Design review of a minibinder against a Eubacteriales XRE-family regulator

The starting design was a 65-residue minibinder, a leading loop followed by two helices, modelled against a Eubacteriales DNA-binding transcriptional regulator with an XRE-family helix-turn-helix domain.

Target sequence: MSFADRLRELRTNNRYSQEQLAEKLCVSRQAISKWETGDSLPDIDKAMAISEFFGVSMDYLLKERESFSEISTDDNMDRAIIKFMASARQMNEISEELVAIAMDGKIDDEEMLRLQEINVTLDSITKIIKNIKEKMGMDM

Starting sequence: MPRRSRDARGRFSPSFLRYARIARLLHGAIVFYFAYGEGSNERIARLLDRLERVLDRIKEEIKRQ

Computed backbone of the complex, before any changes:
Amino acid sequence: MSFADRLRELRTNNRYSQEQLAEKLCVSRQAISKWETGDSLPDIDKAMAISEFFGVSMDYLLKERESFSEISTDDNMDRAIIKFMASARQMNEISEELVAIAMDGKIDDEEMLRLQEINVTLDSITKIIKNIKEKMGMDM
Amino acid sequence: MPRRSRDARGRFSPSFLRYARIARLLHGAIVFYFAYGEGSNERIARLLDRLERVLDRIKEEIKRQ
Repeated sequence: MSFADRLRELRTNNRYSQEQLAEKLCVSRQAISKWETGDSLPDIDKAMAISEFFGVSMDYLLKERESFSEISTDDNMDRAIIKFMASARQMNEISEELVAIAMDGKIDDEEMLRLQEINVTLDSITKIIKNIKEKMGMDM
Repeated sequence: MPRRSRDARGRFSPSFLRYARIARLLHGAIVFYFAYGEGSNERIARLLDRLERVLDRIKEEIKRQ
């Protein structure tokens, strides 16, 4: 399911017309229409606004990965990006677990073990980020 | 490696909840840019830098426990 399909589903399930959603997001109705047909994509600020407005994760909005063909990079960069995108489920789960543990107010031995596992996964994601930045020619 | 005592484990810092939530948001935003090819390399780089710093803060806080 593409971003366009998910946006249309979210809008219709919440009983908004394109015009009504456009008003809520402070964009034109044409922008909503182009997003829902796949003719254009929202910029990051609008994508984040959609995520917050509907109460859905960015991961939910972005489950389709057909856009890989649009990445103008070498094979090594594509692999690093694929690894980063593949970690989206892990990042989502980690964020929820960290919030749950932090709101508990007390850390028992089982939660400490889980935190250590989370820390290993965060190290792995950090290494992927550093690899991507290196391939983009960013100073590390 | 020395074992941490139970009485050394306490509350996470007030900013920790923000870091956990921001990390998910930043990660998702970057995935969005990579999936759909929107955005400049400079914007993607800033998001990657922010996410790295947030992850480092989370890892530091976990190590304090």

The binder's loop lay beside target Ile107. Its first helix ran from target Ala102 past Phe84 toward Leu41, and its second returned along target Met136, Ile129 and Leu115. All structures and binding effects described here were computed, and none was measured. Each round modified the parent, the best design up to that point, and changes were kept only where stated.

1. The pair p.Leu17Ile and p.Asn41Arg was predicted to bind better, and both were kept. In the first helix, Ile17 retained target Val99 and Ala102 but gave up Met103. In the second, Arg41 stayed against target Met136 and added a hydrogen bond to its backbone. Arginine's longer reach may explain the gain, though neither change was tested alone.

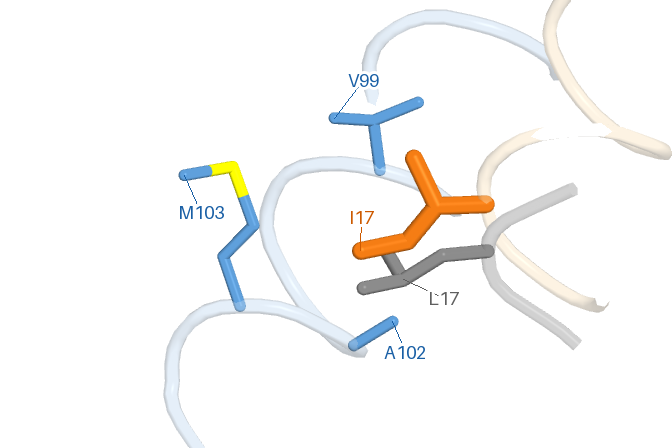
Binder p.Leu17Ile, old side chain gray and new orange, with target Val99, Ala102 and Met103 in blue. Here and below, any dashes link polar atoms that lie close in one sampled model; the text counts only contacts that most of the models share.

2. The loop change p.Gly10Val was strongly disfavored by the calculation. Glycine had grazed target Gly105, Lys106 and Ile107, whereas valine found no lasting partner. The binder moved, and its Ile17 left target Val99 and Ala102. This loop may need a backbone shape that a branched residue resists.

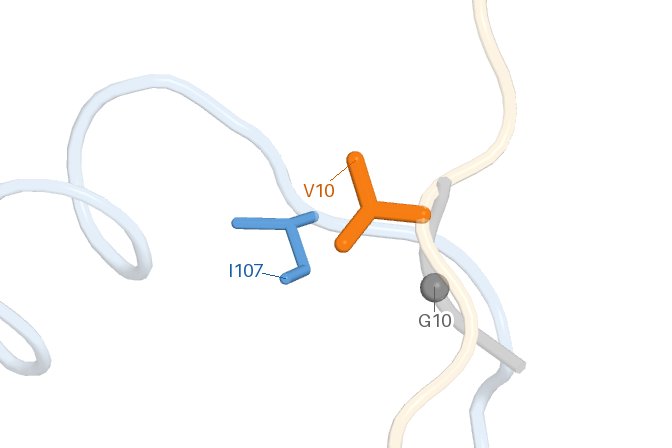
Binder p.Gly10Val with target Ile107.

3. Together, p.Asp7Glu and p.Glu60Ala were expected to hurt greatly. Neither the loop position nor the second-helix position engaged the target before or after, yet the binder resettled and its Phe12 lost target Ile107 and Leu115. Direct contacts do not explain why.

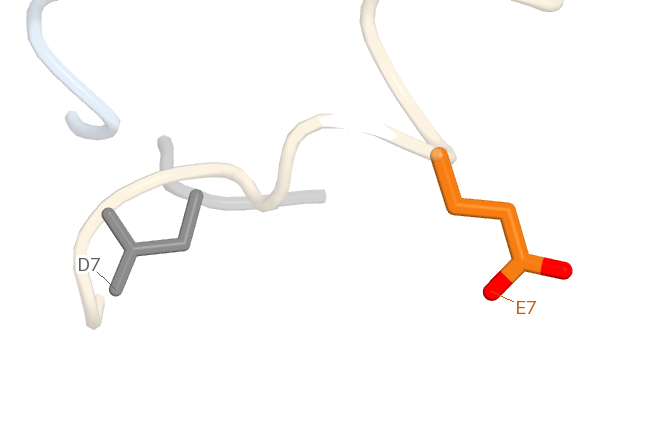
Binder p.Asp7Glu, with the old binder overlaid on the new pose.

4. With p.Phe32His and p.Lys63Arg, the design was predicted to bind far worse. Phe32, in the first helix, had rested against target Phe3, Leu41, Pro42 and Leu62; histidine held none of them, and the binder shifted. Position 63 remained marginal, near target Asn119. Losing a hydrophobic ring is the likelier cause, but it was not isolated.

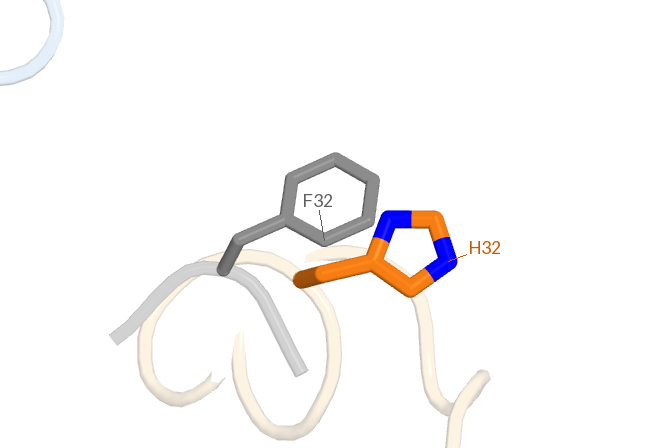
Binder p.Phe32His, with the old binder overlaid on the new pose.

5. The change p.Tyr36His left predicted binding about the same. Tyrosine had met target Ser2, Phe3 and Leu41 and hydrogen-bonded to the Phe3 backbone, while histidine made no persistent contact. This position at the end of the first helix apparently contributed little.

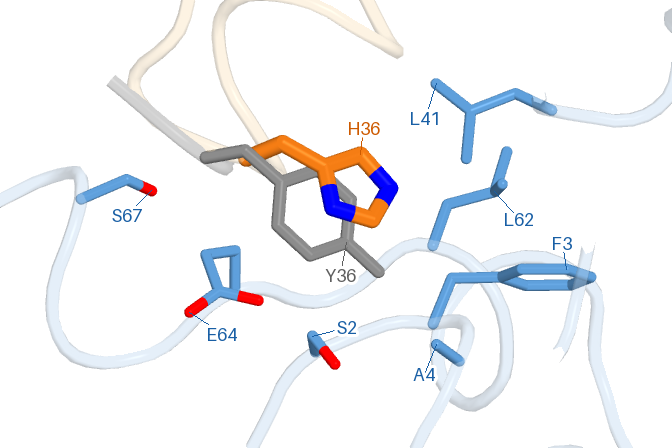
Binder p.Tyr36His with target residues including Ser2, Phe3 and Leu41.

6. The calculation disfavored p.Gly10Trp with p.Arg24Leu. Trp10 only brushed target Ile107. In the first helix, Leu24 gained target Met91 but lost arginine's hydrogen bond to Asn92 and salt bridge to Glu96. The binder also moved; either a constrained loop or the missing polar contacts could be responsible.

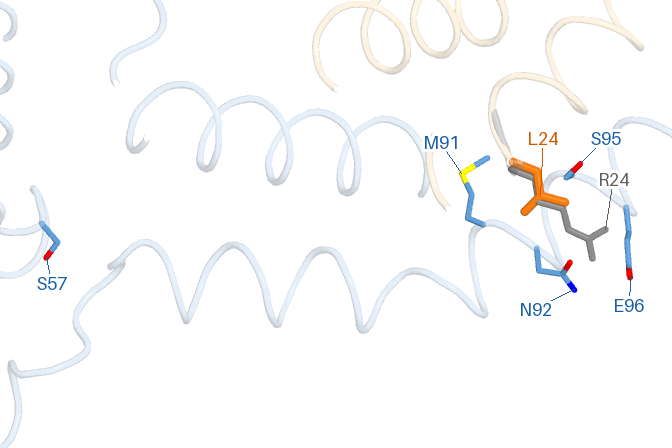
Binder p.Arg24Leu with target Met91, Asn92, Ser95 and Glu96.

7. On its own, p.Ile30Leu was favored by the calculation and joined the parent. Both side chains lay against target Phe84, so no new partner explains the gain. Leucine may fit that ring better, and it generally suits a helix better than isoleucine, which branches closer to the backbone.

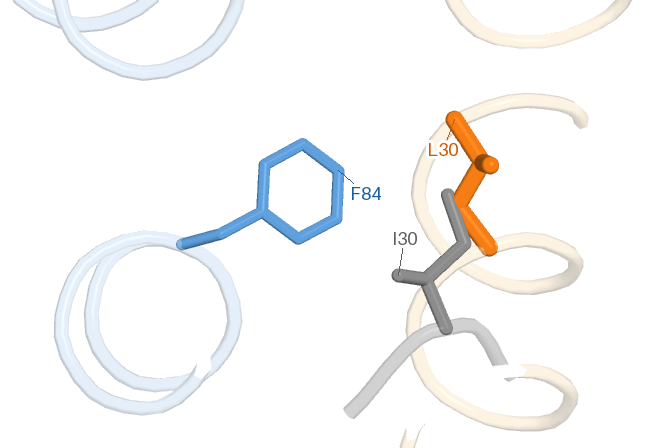
Binder p.Ile30Leu with target Phe84.

8. In the loop, p.Phe12Asp was expected to hurt. Phenylalanine had covered target Ala102, Ile107 and Leu115, a nonpolar patch that the short, charged aspartate left vacant, probably at the cost of hydrophobic burial. Binder Arg9 also lost its salt bridge to target Asp109.

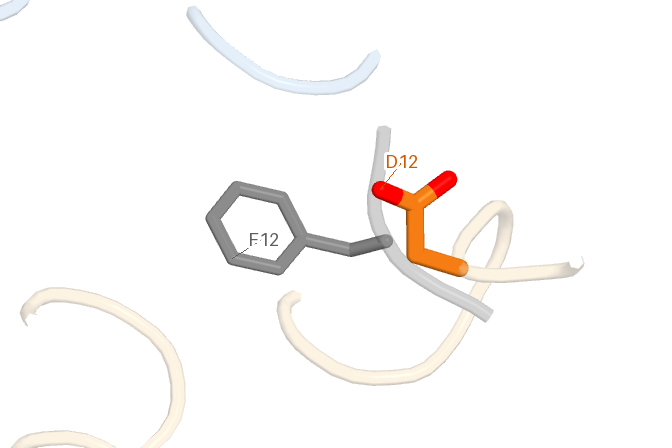
Binder p.Phe12Asp, with the old binder overlaid on the new pose.

9. Combining p.Glu38Arg and p.Glu52Tyr made little predicted difference. Arg38, between the helices, only skimmed the target. Position 52 exchanged a salt bridge with target Lys133 and contact with Lys130 for ring contacts with Thr126 and Ile129, possibly an even trade.

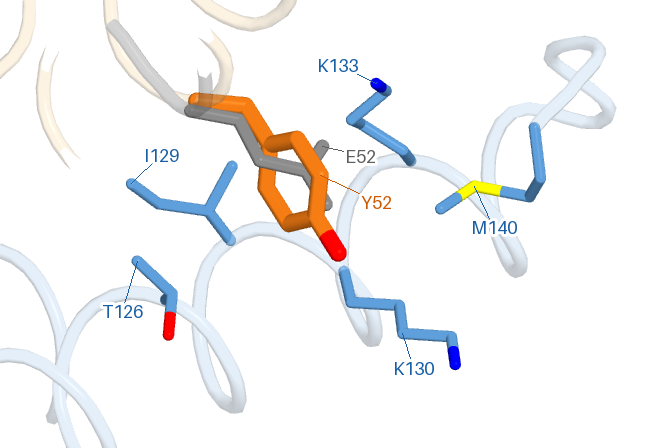
Binder p.Glu52Tyr with target Thr126, Ile129, Lys130 and Lys133.

10. The p.Leu55Lys variant was predicted to bind much worse. Leucine had reached from the second helix to target Met91 and Ile125. Lysine instead lay by target Leu122 and hydrogen-bonded to Thr126, while the binder moved and its Phe12 and Phe16 left target Ala102. The nonpolar site probably could not accommodate a charge.

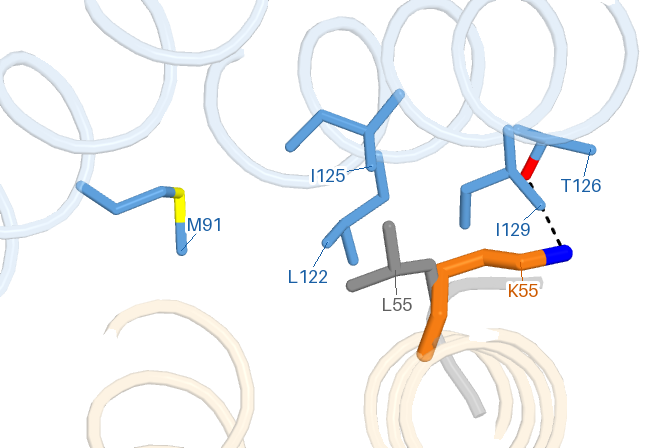
Binder p.Leu55Lys with target Met91, Leu122, Ile125 and Thr126.

11. The calculation was indifferent to p.Phe32Tyr with p.Leu51Lys. Tyr32 kept the contacts this parent made with target Asp43 and Ile44 and added Pro42. Lys51, in the second helix, retained target Phe84 and Ile129, plausibly through its hydrocarbon stem. Unlike Lys55, it preserved leucine's partners, although the two changes might have offset each other.

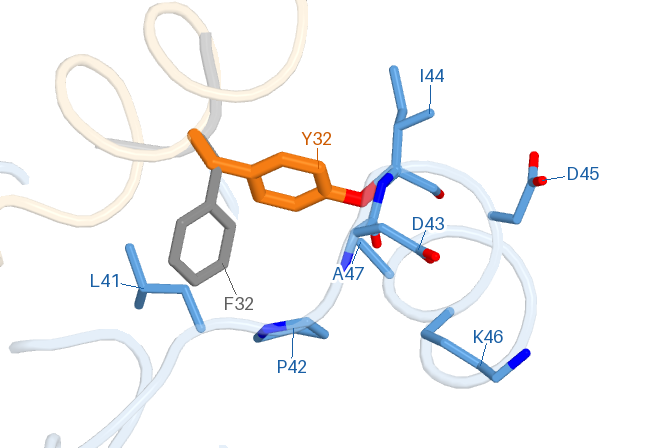
Binder p.Phe32Tyr with target Pro42, Asp43 and Ile44, the old binder overlaid on the new pose.

12. Predicted binding was essentially unchanged by p.Val31Glu. Valine had touched target Phe84 and Met85 from the first helix. Glutamate kept Met85, reached Ala88 and hydrogen-bonded to the target's Asp59 backbone, perhaps compensating for a bond lost between binder His27 and the target's Phe84 backbone.

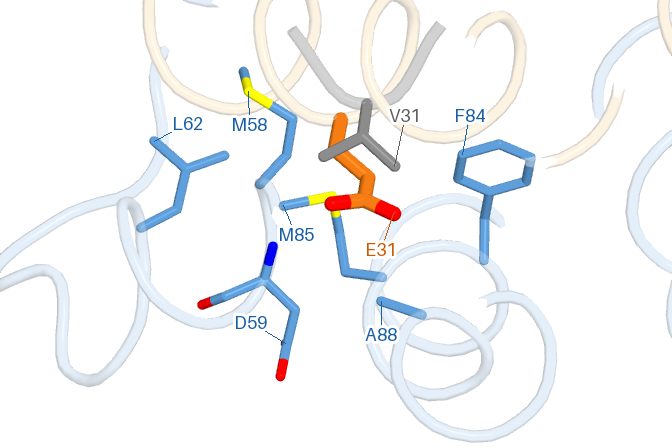
Binder p.Val31Glu with target Asp59, Phe84, Met85 and Ala88.

13. The pair p.Phe12His and p.Ala45Ile was disfavored by the calculation. His12 let go of target Ala102, Ile107 and Leu115, while position 45 in the second helix switched from target Met138 to Met136. Round 8 points toward the lost phenylalanine, without ruling out an effect of Ile45.

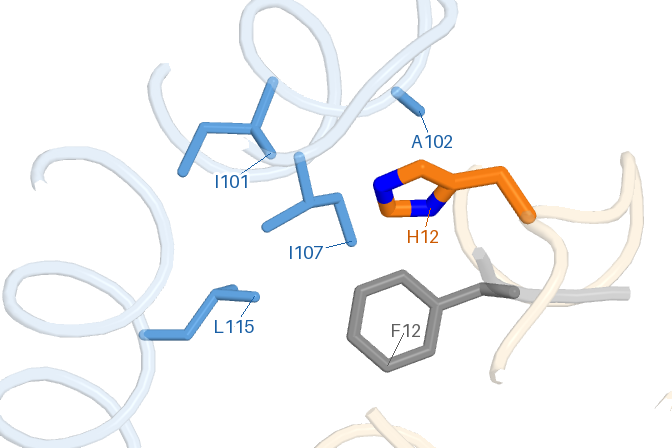
Binder p.Phe12His with target Ala102, Ile107 and Leu115.

14. With p.Leu51Phe, the design was predicted to bind worse. The ring kept target Phe84 and Ile129 and added Met91 and Ile125, but binder Leu55 lost Met91 and binder Arg9 lost its salt bridge. The extra bulk may have crowded a neighbor that already fitted well.

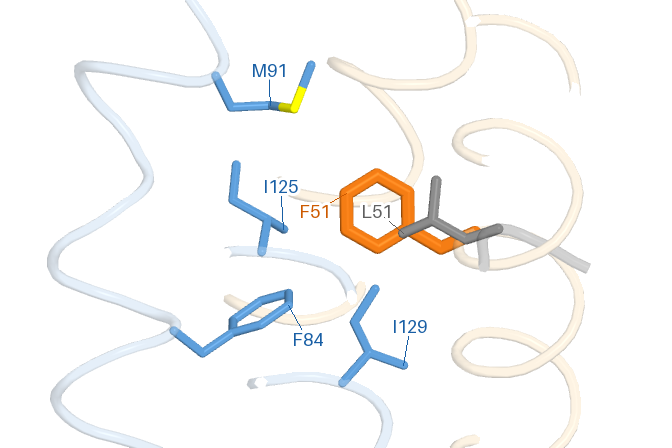
Binder p.Leu51Phe with target Phe84, Met91, Ile125 and Ile129.

15. The change p.Arg24Tyr was expected to hurt. Both residues met target Asn92 and Ser95, and this parent already lacked the Glu96 salt bridge, so local contacts explain little. Farther away, binder Arg9 and Ala35 lost target Asp109 and Leu62, respectively. Flexible, charged arginine may suit this polar surface better than tyrosine or leucine.

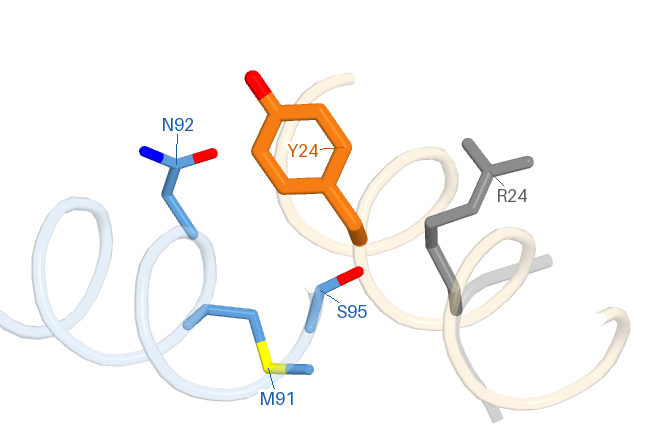
Binder p.Arg24Tyr with target Met91, Asn92 and Ser95.

16. The calculation neither favored nor disfavored p.Val31Ala. Alanine scarcely reached valine's partners, target Phe84 and Met85, and the binder shifted, its Ala35 and Tyr36 leaving target Leu62. As in round 12, valine appeared dispensable.

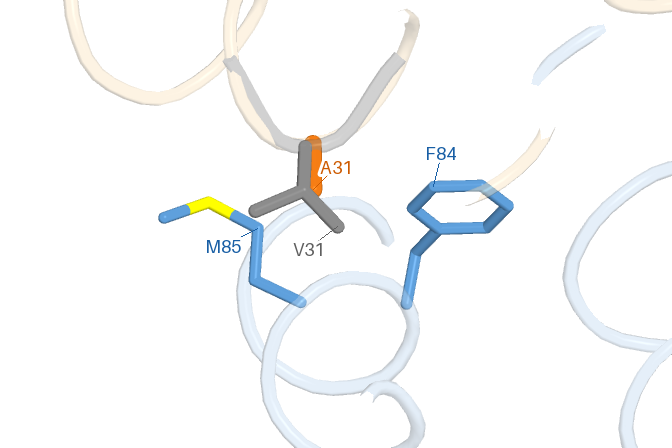
Binder p.Val31Ala with target Phe84 and Met85, the old binder overlaid on the new pose.

17. The p.Lys59Tyr variant was predicted to bind about as well as the parent. This second-helix position lost its salt bridge to target Asp123 and hydrogen bond to Thr126, but stayed against Asn119 and bonded to it through the binder backbone. Lysine's polar links seemed replaceable, perhaps because water competes for them.

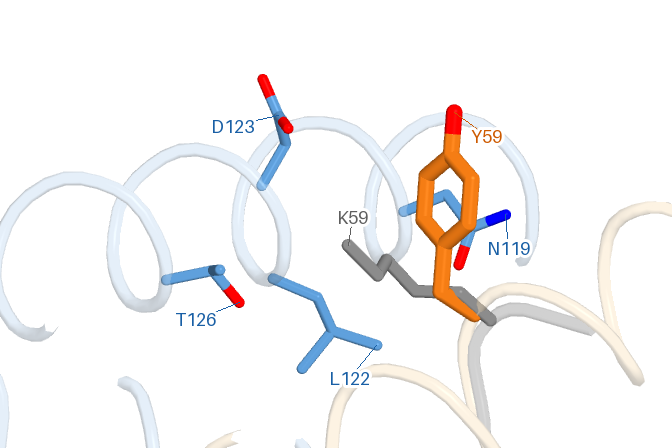
Binder p.Lys59Tyr with target Asn119, Leu122, Asp123 and Thr126.

The best design came from round 7. It carried p.Leu17Ile, p.Ile30Leu and p.Asn41Arg, had a confidently modelled interface, and was predicted to bind better than the start.

Final sequence: MPRRSRDARGRFSPSFIRYARIARLLHGALVFYFAYGEGSRERIARLLDRLERVLDRIKEEIKRQ

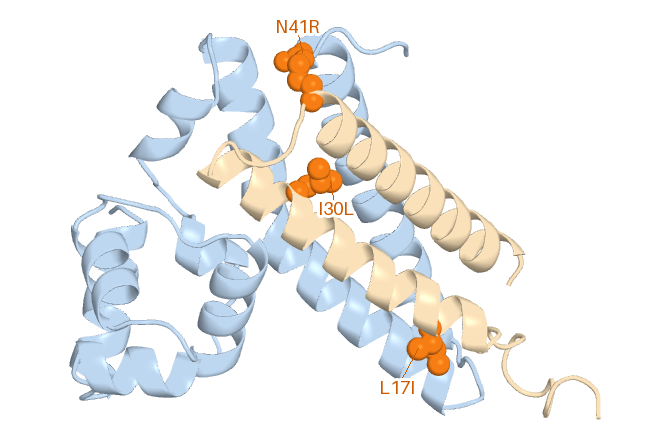
The final complex, target pale blue and binder pale orange, with side chains that differ from the start as orange spheres.

For this target, the predictions favored well-fitted hydrophobic side chains on the binder: Phe12 over target Ala102, Ile107 and Leu115; Leu30 against target Phe84; and Leu55 against target Met91 and Ile125. They also favored keeping Arg24 beside target Asn92 and Ser95, keeping Gly10 in the loop, and taking Ile17 and Arg41 as a pair. Binder position 32 appeared to suit phenylalanine or tyrosine, though only paired changes tested it. Positions 31, 36, 38, 52 and 59 tolerated the replacements tried without predicted gain. The calculations argued against polar residues at binder position 12, lysine at 55, aromatic rings at 24 or 51 and bulk at 10, and the penalty for changing 7 and 60 together showed that residues without target contacts could still matter.